Our target is SMC1_02305, a bacterial protein of the UPF0102 family. The site runs along one of its helices, through the following loop and into a strand.

Here is the target sequence, possibly one domain of the protein: MRSCRLGGQHNRALGNAGEELAVRWLTDHGFRVVARNLRTSYGELDVVAEKNGHVHVVEVKTRSGIGYGSPLEAIDHRKQEHLRRSTMAALAAGVPGLTRPTRGIHIDAMSILMSDGAAPCIEFLEDVLA

And here is the starting nanobody: QVQLAETGGGLVQPGGARTLSCAASESLFNILVMGWYRQAPGKPRELVAEIYLAGRTNYGDSLKGRFTISRDNAANTVNLQMNNLAPEDTALYYCNAWTMRGNRALEYWGQGTQVTVSS

Predicted starting complex, target first:
Amino acid sequence: MRSCRLGGQHNRALGNAGEELAVRWLTDHGFRVVARNLRTSYGELDVVAEKNGHVHVVEVKTRSGIGYGSPLEAIDHRKQEHLRRSTMAALAAGVPGLTRPTRGIHIDAMSILMSDGAAPCIEFLEDVLA
Amino acid sequence: QVQLAETGGGLVQPGGARTLSCAASESLFNILVMGWYRQAPGKPRELVAEIYLAGRTNYGDSLKGRFTISRDNAANTVNLQMNNLAPEDTALYYCNAWTMRGNRALEYWGQGTQVTVSS
């Protein structure tokens, strides 16, 4: 799912601004965000959310630039393995506020392209690690 | 056939103590959560205690000070230590486990073990 929003004048910071946009986008699309920047023994999870009893772990990539291709290209093998291990570690430790029983677990990707003077372009793809 | 086996139920006097134990079958993998629920006649089933694989615990609202849950991950067992038992604790106690198989969560229940606190 891809959407681009109009608005915003100058977006100079990429740090937490991208994750704030991700949380807002997810909330606007029916997800309940239960954790952000969740640290585990195997790595950090950007966003943990749930929708319809399913848990979604969302990897967020924020970029700025010119002439950029699709940001939802494959996550490299090393990052995929870290995401899987981190997700299992989080579930084994328990995520406060997460509904149980869960109906399923999804690892998703969100790309946010931020440009000066233009609205951010957000792409969201579910189940990127089959 | 039996994935969760409870032991330790029985009759106990008020003020007494009891330990319930639950062993998970070796056929269960990735047991993320084990715990205990209880159901008294005419009442809904309620959480008593649960423990995550990494050690986090949750207790039912009124039970936290008297009951202690522990888990042996090598043996795939969960224990519930119940102290200072009262007639209100009389119930059928069920072991519960959550596993992960791929991206699917699977829930298992034991057959239950009765704890009866004499009045």
């Amino acid at each position: 799912m891809r959407s681009c929003r109009l608005g915003g004048q100058h977006n100079r910071a990429l740090g937490n601004a991208g994750e704030e946009l991700a949380v807002r986008w997810l909330t606007d699309h029916g997800f309940r965000v239960v954790a952000r920047n969740l640290r585990t023994s195997y790595g950090e999870l950007d966003v943990v959310a749930e929708k319809n009893g399913h848990v979604h772990v969302v990897e967020v990539k924020t970029r700025s630039g010119i002439g950029y291709g699709s940001p939802l290209e494959a996550i490299d093998h090393r990052k995929q393995e870290h995401l899987r291990r981190s997700t299992m570690a989080a579930l084994a430790a328990g995520v406060p506020g997460l509904t149980r029983p869960t109906r399923g677990i999804h690892i998703d990707a969100m790309s946010i392209l931020m440009s000066d003077g233009a609205a951010p372009c957000i792409e969201f793809l579910e189940d990127v690690l089959a | 056939q039996v994935q969760l086996a409870e032991t330790g139920g029985g009759l106990v006097q008020p003020g007494g103590a009891r330990t319930l134990s639950c062993a998970a079958s070796e056929s269960l993998f990735n047991i993320l959560v084990m715990g205990w629920y209880r159901q008294a006649p005419g009442k809904p089933r309620e959480l008593v205690a649960e423990i995550y694989l990494a050690g986090r615990t949750n207790y039912g609202d009124s039970l936290k000070g008297r009951f202690t849950i522990s888990r042996d991950n090598a043996a795939n067992t969960v224990n519930l230590q119940m102290n200072n038992l009262a007639p209100e604790d009389t119930a059928l106690y069920y072991c519960n486990a959550w596993t992960m198989r791929g991206n699917r969560a699977l829930e298992y229940w034991g057959q239950g073990t009765q704890v009866t606190v004499s009045s």

Both chains are numbered sequentially, without any antibody numbering scheme. Every structure here is a computed model, and every binding outcome is a prediction drawn from those models rather than a measurement.

At the outset, the binder's CDR1 and CDR2 meet the end of the helix, around target Ala92, while CDR3 reaches the strand at target Ile105. Binder Glu50 forms a salt bridge with target Arg100 in the loop. Each design mutates the best one so far, which we call the template.

## Design 1: E107D

We begin with E107D in CDR3, and predicted affinity is higher than the template's. The glutamate has no stable partner, whereas the shorter aspartate forms a salt bridge with target Arg100. Binder Asn96 and Trp98 also engage that arginine, and Trp98 hydrogen-bonds to the backbone of target Pro101. Some contacts elsewhere disappear, but better placement of the negative charge seems to outweigh them. This becomes the template.

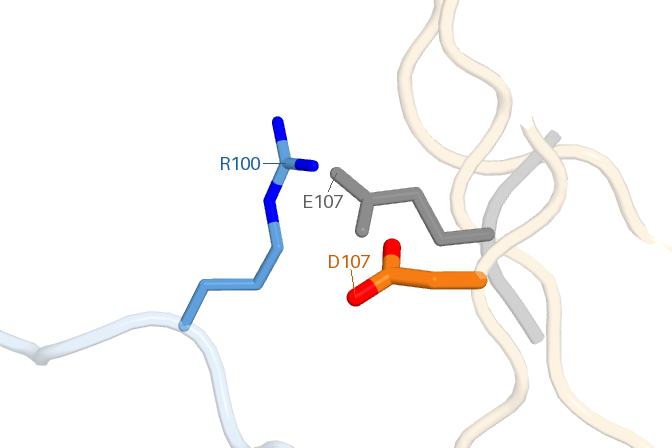
E107D beside target Arg100, with the old side chain gray, the new one orange and the target blue. The close-ups each come from a single predicted structure, whose polar contacts are dashed; the text follows the consensus of the predictions, so the two can differ.

## Design 2: Y52S and N96I

For Y52S in CDR2 with N96I in CDR3, the prediction is a large loss of binding. In the template, binder Tyr52 lies against target Ala92, Ala93 and Gly94, and binder Asn96 hydrogen-bonds to target Arg100. Serine lacks the ring and isoleucine the polar group. No reliable complex emerges, and either mutation could be responsible.

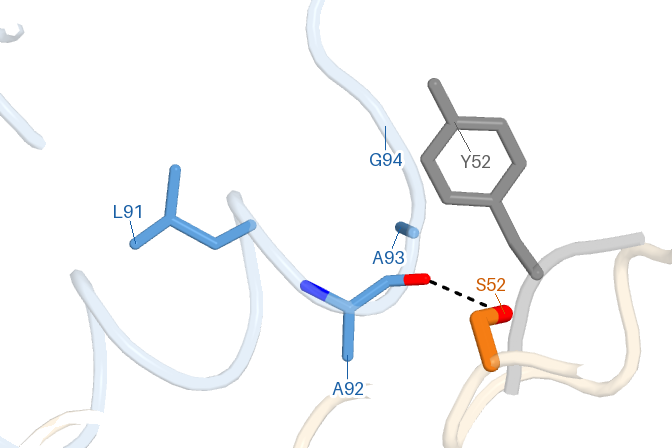
Y52S with target Leu91, Ala92, Ala93 and Gly94.

## Design 3: V33A and R104M

Between the template and a variant with V33A in CDR1 and R104M in CDR3, the better predicted binder is the template. Shrinking binder Val33 removes its contact with target Arg100. Binder position 104 only grazes target Arg103 with either side chain. The lost packing is a plausible cause, though the mutations are not separated.

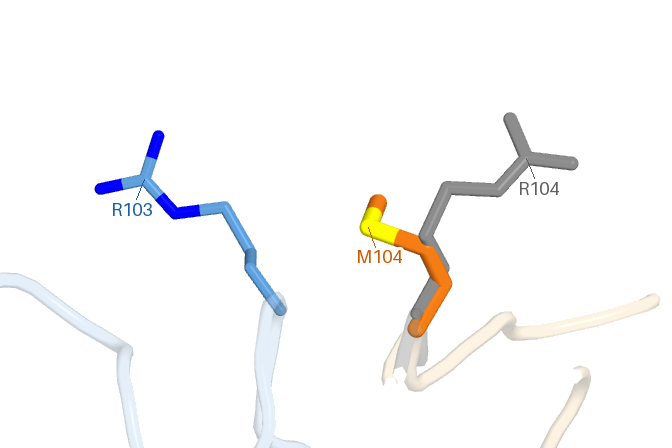
R104M near target Arg103.

## Design 4: Y52F and N103W

Y52F in CDR2 and N103W in CDR3 together make predicted binding stronger. Phenylalanine keeps the tyrosine's contacts, so the hydroxyl looks dispensable. Binder Trp103 retains the asparagine's backbone hydrogen bond to target Ile105, and its broad ring now covers target Arg84, Thr87, Met88, Ile105 and Ile107. That burial across helix and strand is the likelier explanation, although we only see the pair together. Both mutations carry forward.

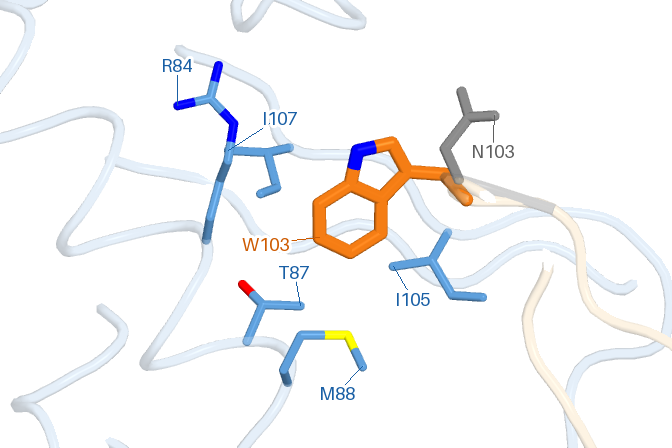
N103W with target Arg84, Thr87, Met88, Ile105 and Ile107.

## Design 5: E50N and A54V

With E50N and A54V, both in CDR2, affinity appears far lower than the template's in the model. Binder Val54 keeps its backbone bond to target Ala92 and adds packing there. But neutral Asn50 cannot form the salt bridge to target Arg100, and binder Asn96 lets go of that arginine too. The lost charge is the natural suspect.

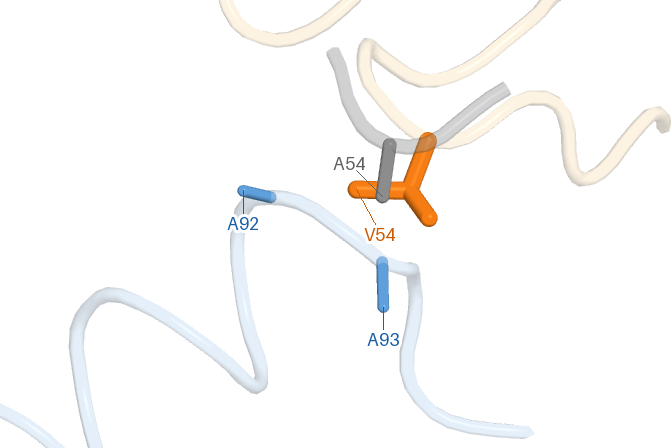
A54V against target Ala92 and Ala93.

## Design 6: E50S

The computed verdict on E50S alone is a large loss. The salt bridge to target Arg100 goes, the short serine finds no lasting partner, and no other contact changes. This is direct support for an acid at binder position 50, even with binder Asp107 already serving the same arginine.

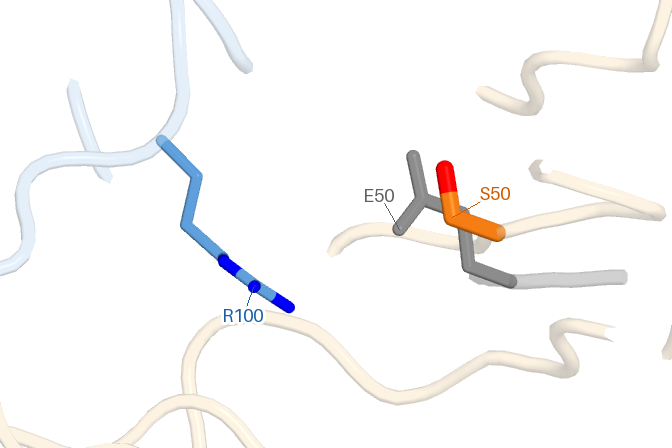
E50S beside target Arg100.

## Design 7: F52S and R56S

Set F52S and R56S, both in CDR2, against the template, and the template is predicted to bind far better. In it, binder Phe52 covers the helix end and binder Arg56 rests on target Pro96. With small serines in their place, the binder has no dependable placement. The loss of both large side chains may leave this surface uncovered.

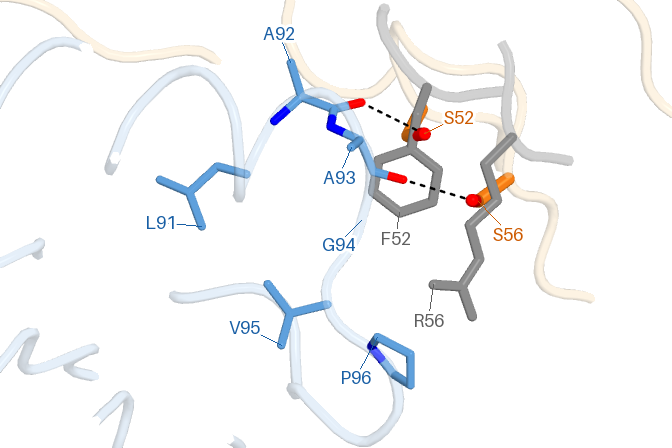
F52S and R56S with target Leu91 through Pro96.

## Design 8: V33L and F52V

V33L in CDR1 with F52V in CDR2 makes predicted binding much weaker. Binder Val33 only brushes target Arg100 in the template, while binder Phe52 spans target Ala92 to Gly94. The variant yields no trustworthy complex. Valine is hydrophobic but probably too short to replace the ring, though the larger Leu33 may contribute.

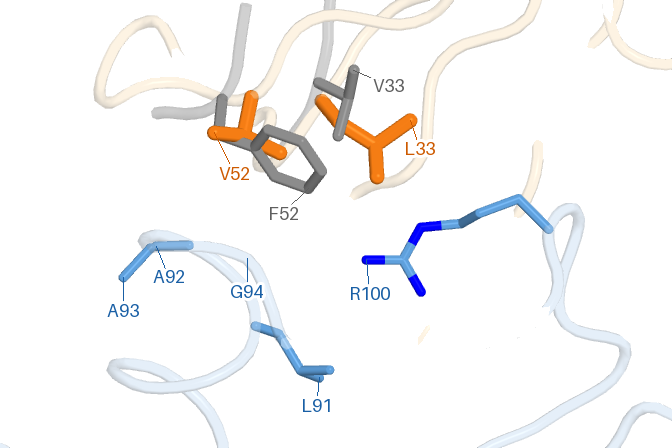
F52V and V33L with target Leu91 through Gly94 and Arg100.

## Design 9: V33Y and M100F

Next come V33Y in CDR1 and M100F in CDR3, and expected affinity falls far below the template's. Binder Tyr33 presses against target Arg100, but the salt bridge from binder Glu50 disappears, perhaps crowded out. Binder Phe100 keeps the methionine's contacts with target Met88 and Ile105 while losing Leu91. Packing on target Ala92 and a backbone bond to target Arg103 also suffer, so the added bulk seems to disturb the fit.

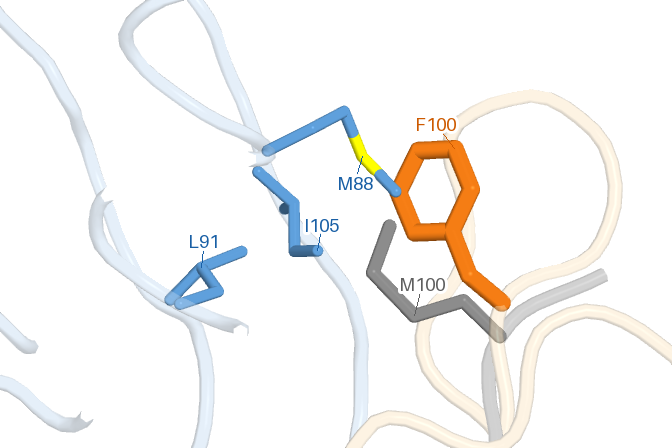
M100F among target Met88, Leu91 and Ile105.

## Design 10: N96W

For N96W in CDR3, the binding prediction is a steep loss. The asparagine's hydrogen bond to target Arg100 is gone, and the tryptophan merely skims target Pro101. Binder Met100 also loses touch with target Leu91. This position appears to suit a compact hydrogen-bond acceptor better than a large ring.

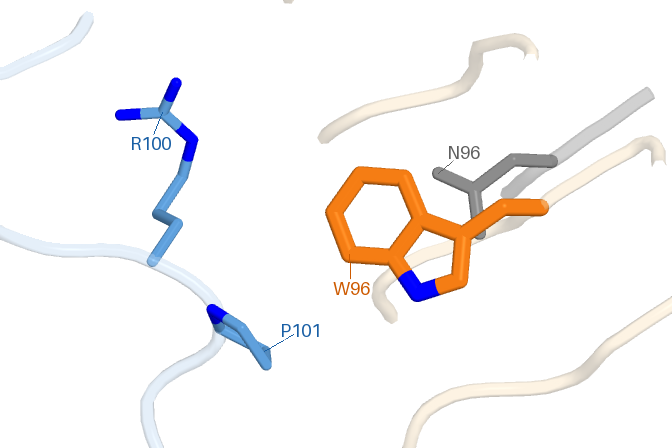
N96W near target Arg100 and Pro101.

## Design 11: R56N and N96Q

Of the template and the variant carrying R56N in CDR2 and N96Q in CDR3, the template is expected to bind better. Binder Gln96 preserves the hydrogen bond to target Arg100, while binder Asn56 contacts target Ala93 instead of Pro96. Shorter reach at 56 or extra length at 96 could matter; the contacts do not settle it.

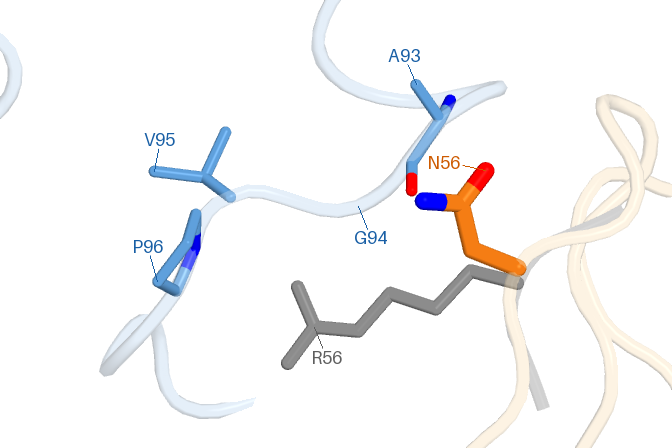
R56N with target Ala93, Gly94, Val95 and Pro96.

## Design 12: F52P and L53F

F52P and L53F, neighbours in CDR2, greatly weaken modelled binding, and no convincing complex forms. In the template, binder Leu53 touches target Ala92 and bonds to it backbone to backbone. Proline removes the aromatic ring at 52 and may distort that adjacent backbone, while the effect of Phe53 remains unknown.

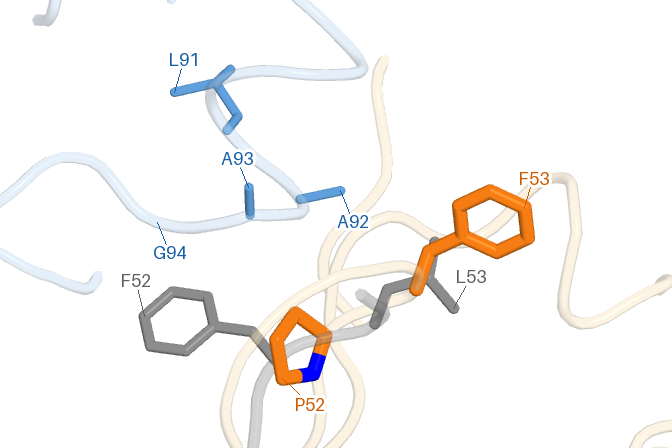
F52P and L53F with target Leu91 through Gly94.

## Design 13: L53S and D107G

With L53S in CDR2 and D107G in CDR3, computed affinity is much lower than the template's. Binder Ser53 loses the leucine's packing and backbone bond at target Ala92, and glycine gives up the salt bridge to target Arg100. Both the helix and the loop lose support, so we cannot apportion the cost.

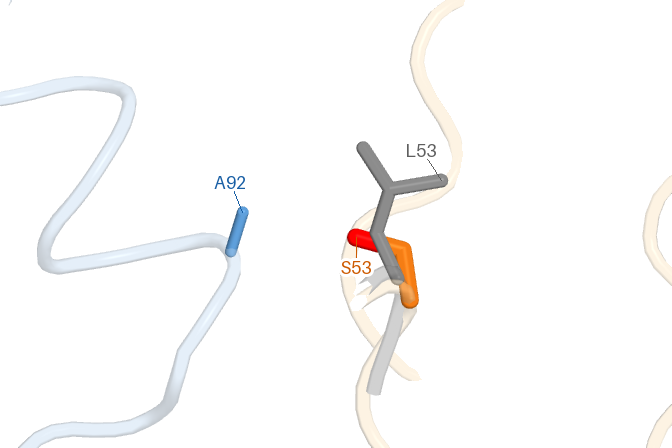
L53S beside target Ala92.

## Design 14: F52L

The prediction for F52L on its own is a large loss. Leucine makes only glancing contact with target Leu91 through Gly94, and binder Leu53 loses its backbone bond to target Ala92. Hydrophobicity alone seems insufficient: a flat ring probably suits these small residues and exposed backbone. That reading also fits the serine, valine and proline designs.

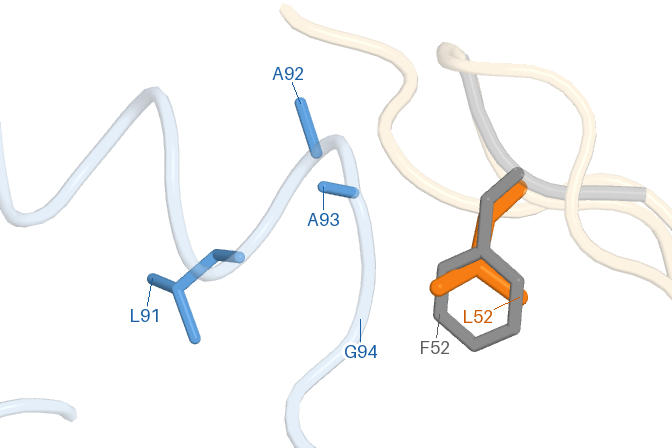
F52L with target Leu91, Ala92, Ala93 and Gly94.

## Design 15: F52D and W98E

Compare F52D in CDR2 plus W98E in CDR3 with the template, and the template is by far the better predicted binder. Originally, binder Phe52 covers the helix end and binder Trp98 lies on target Arg100 and Pro101. With acids replacing these rings, the nanobody docks differently: its Asp52 meets target Pro101, and its Glu98 reaches target Arg103 and the Gly104 backbone. The new contacts apparently cannot replace the aromatic packing.

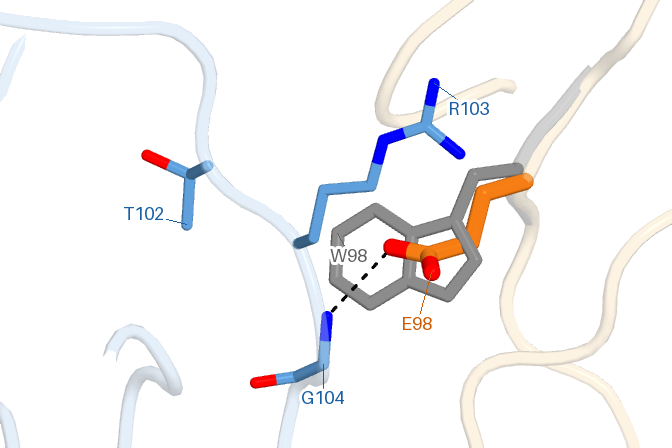
W98E with target Thr102, Arg103 and Gly104, the old binder overlaid on the new pose.

## Design 16: L32I and M100I

L32I in CDR1 with M100I in CDR3 strengthens predicted binding. Binder Ile32 keeps target Leu91 but releases Met88 and Ala92, while binder Ile100 retains the methionine's contacts with target Met88, Leu91 and Ile105. Binder Trp98 gains packing against target Ile105, and binder Ala105 against target Arg103. The branched side chains may help CDR3 settle on the strand, though neither can be credited alone. This is our new template.

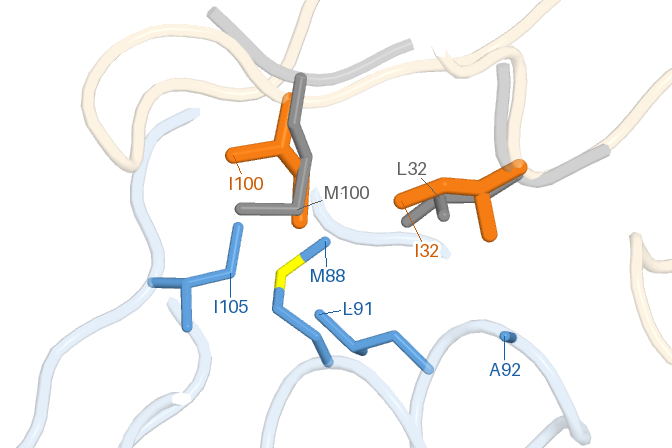
M100I and L32I with target Met88, Leu91, Ala92 and Ile105.

## Design 17: I32Y and A105T

With I32Y in CDR1 and A105T in CDR3, affinity is predicted to be far below the template's. Binder Tyr32 extends from target Leu91 to Met88 and Ala92. Binder Thr105 trades the alanine's packing on target Thr102 and Arg103 for Pro101, Gly104 and Ile105, and hydrogen-bonds to the backbone at Thr102 and Arg103. However, the pairing of the two backbones at target Arg103 is gone. That might matter, but the contacts do not clearly explain so large a drop.

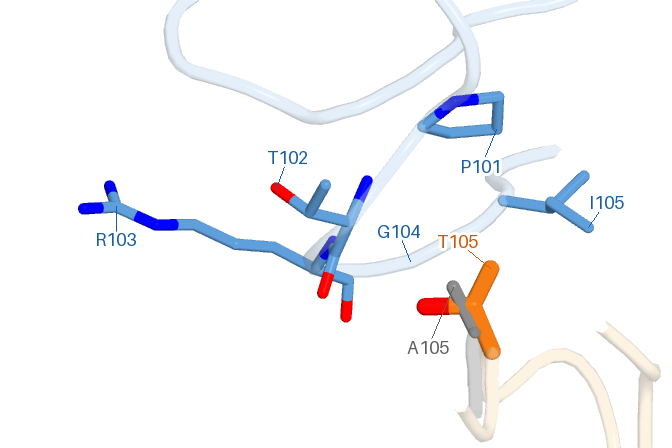
A105T with target Pro101 through Ile105.

## What the target wants

The best overall is design 16, which carries L32I, Y52F, M100I, N103W and E107D. Its modelled interface is confident, and it is predicted to bind far better than the starting nanobody.

Here is its sequence: QVQLAETGGGLVQPGGARTLSCAASESLFNIIVMGWYRQAPGKPRELVAEIFLAGRTNYGDSLKGRFTISRDNAANTVNLQMNNLAPEDTALYYCNAWTIRGWRALDYWGQGTQVTVSS

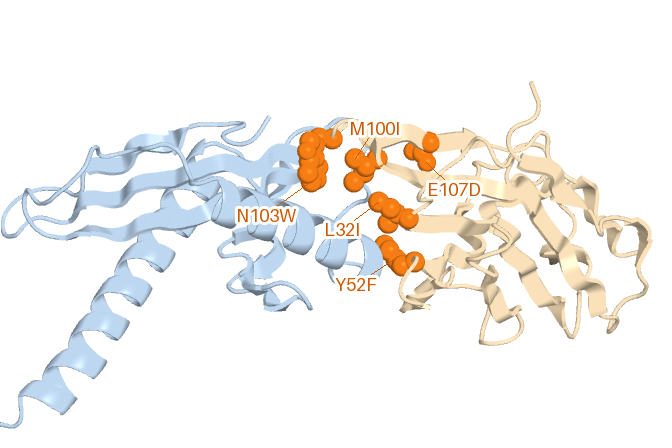
The final complex, with the target pale blue, the binder pale orange and side chains that differ from the start as orange spheres.

Around target Arg100, the predictions favor acids and polar partners: binder Glu50 and Asp107 for salt bridges, Asn96 for a hydrogen bond, and the Trp98 ring alongside. At the helix end, target Ala92 to Gly94, they favor an aromatic ring at binder 52, with binder Leu53 and Ala54 bonding through their backbones and Arg56 reaching the loop. Across the hydrophobic surface of target Met88, Leu91 and Ile105, they favor isoleucines at binder 32 and 100 and tryptophan at 103, although those arrived in paired mutations. Binder Ala105 and Trp103 pair with the target's backbone along this edge.

The clearest things to avoid, according to the predictions, are removing the charge at binder 50, losing the ring at 52 and putting a bulky residue at 96. Designs with aromatics at binder 32, 33 or 100 also fare poorly, though none tests one alone. Extra contacts seem to help only when the salt bridges and backbone pairing survive.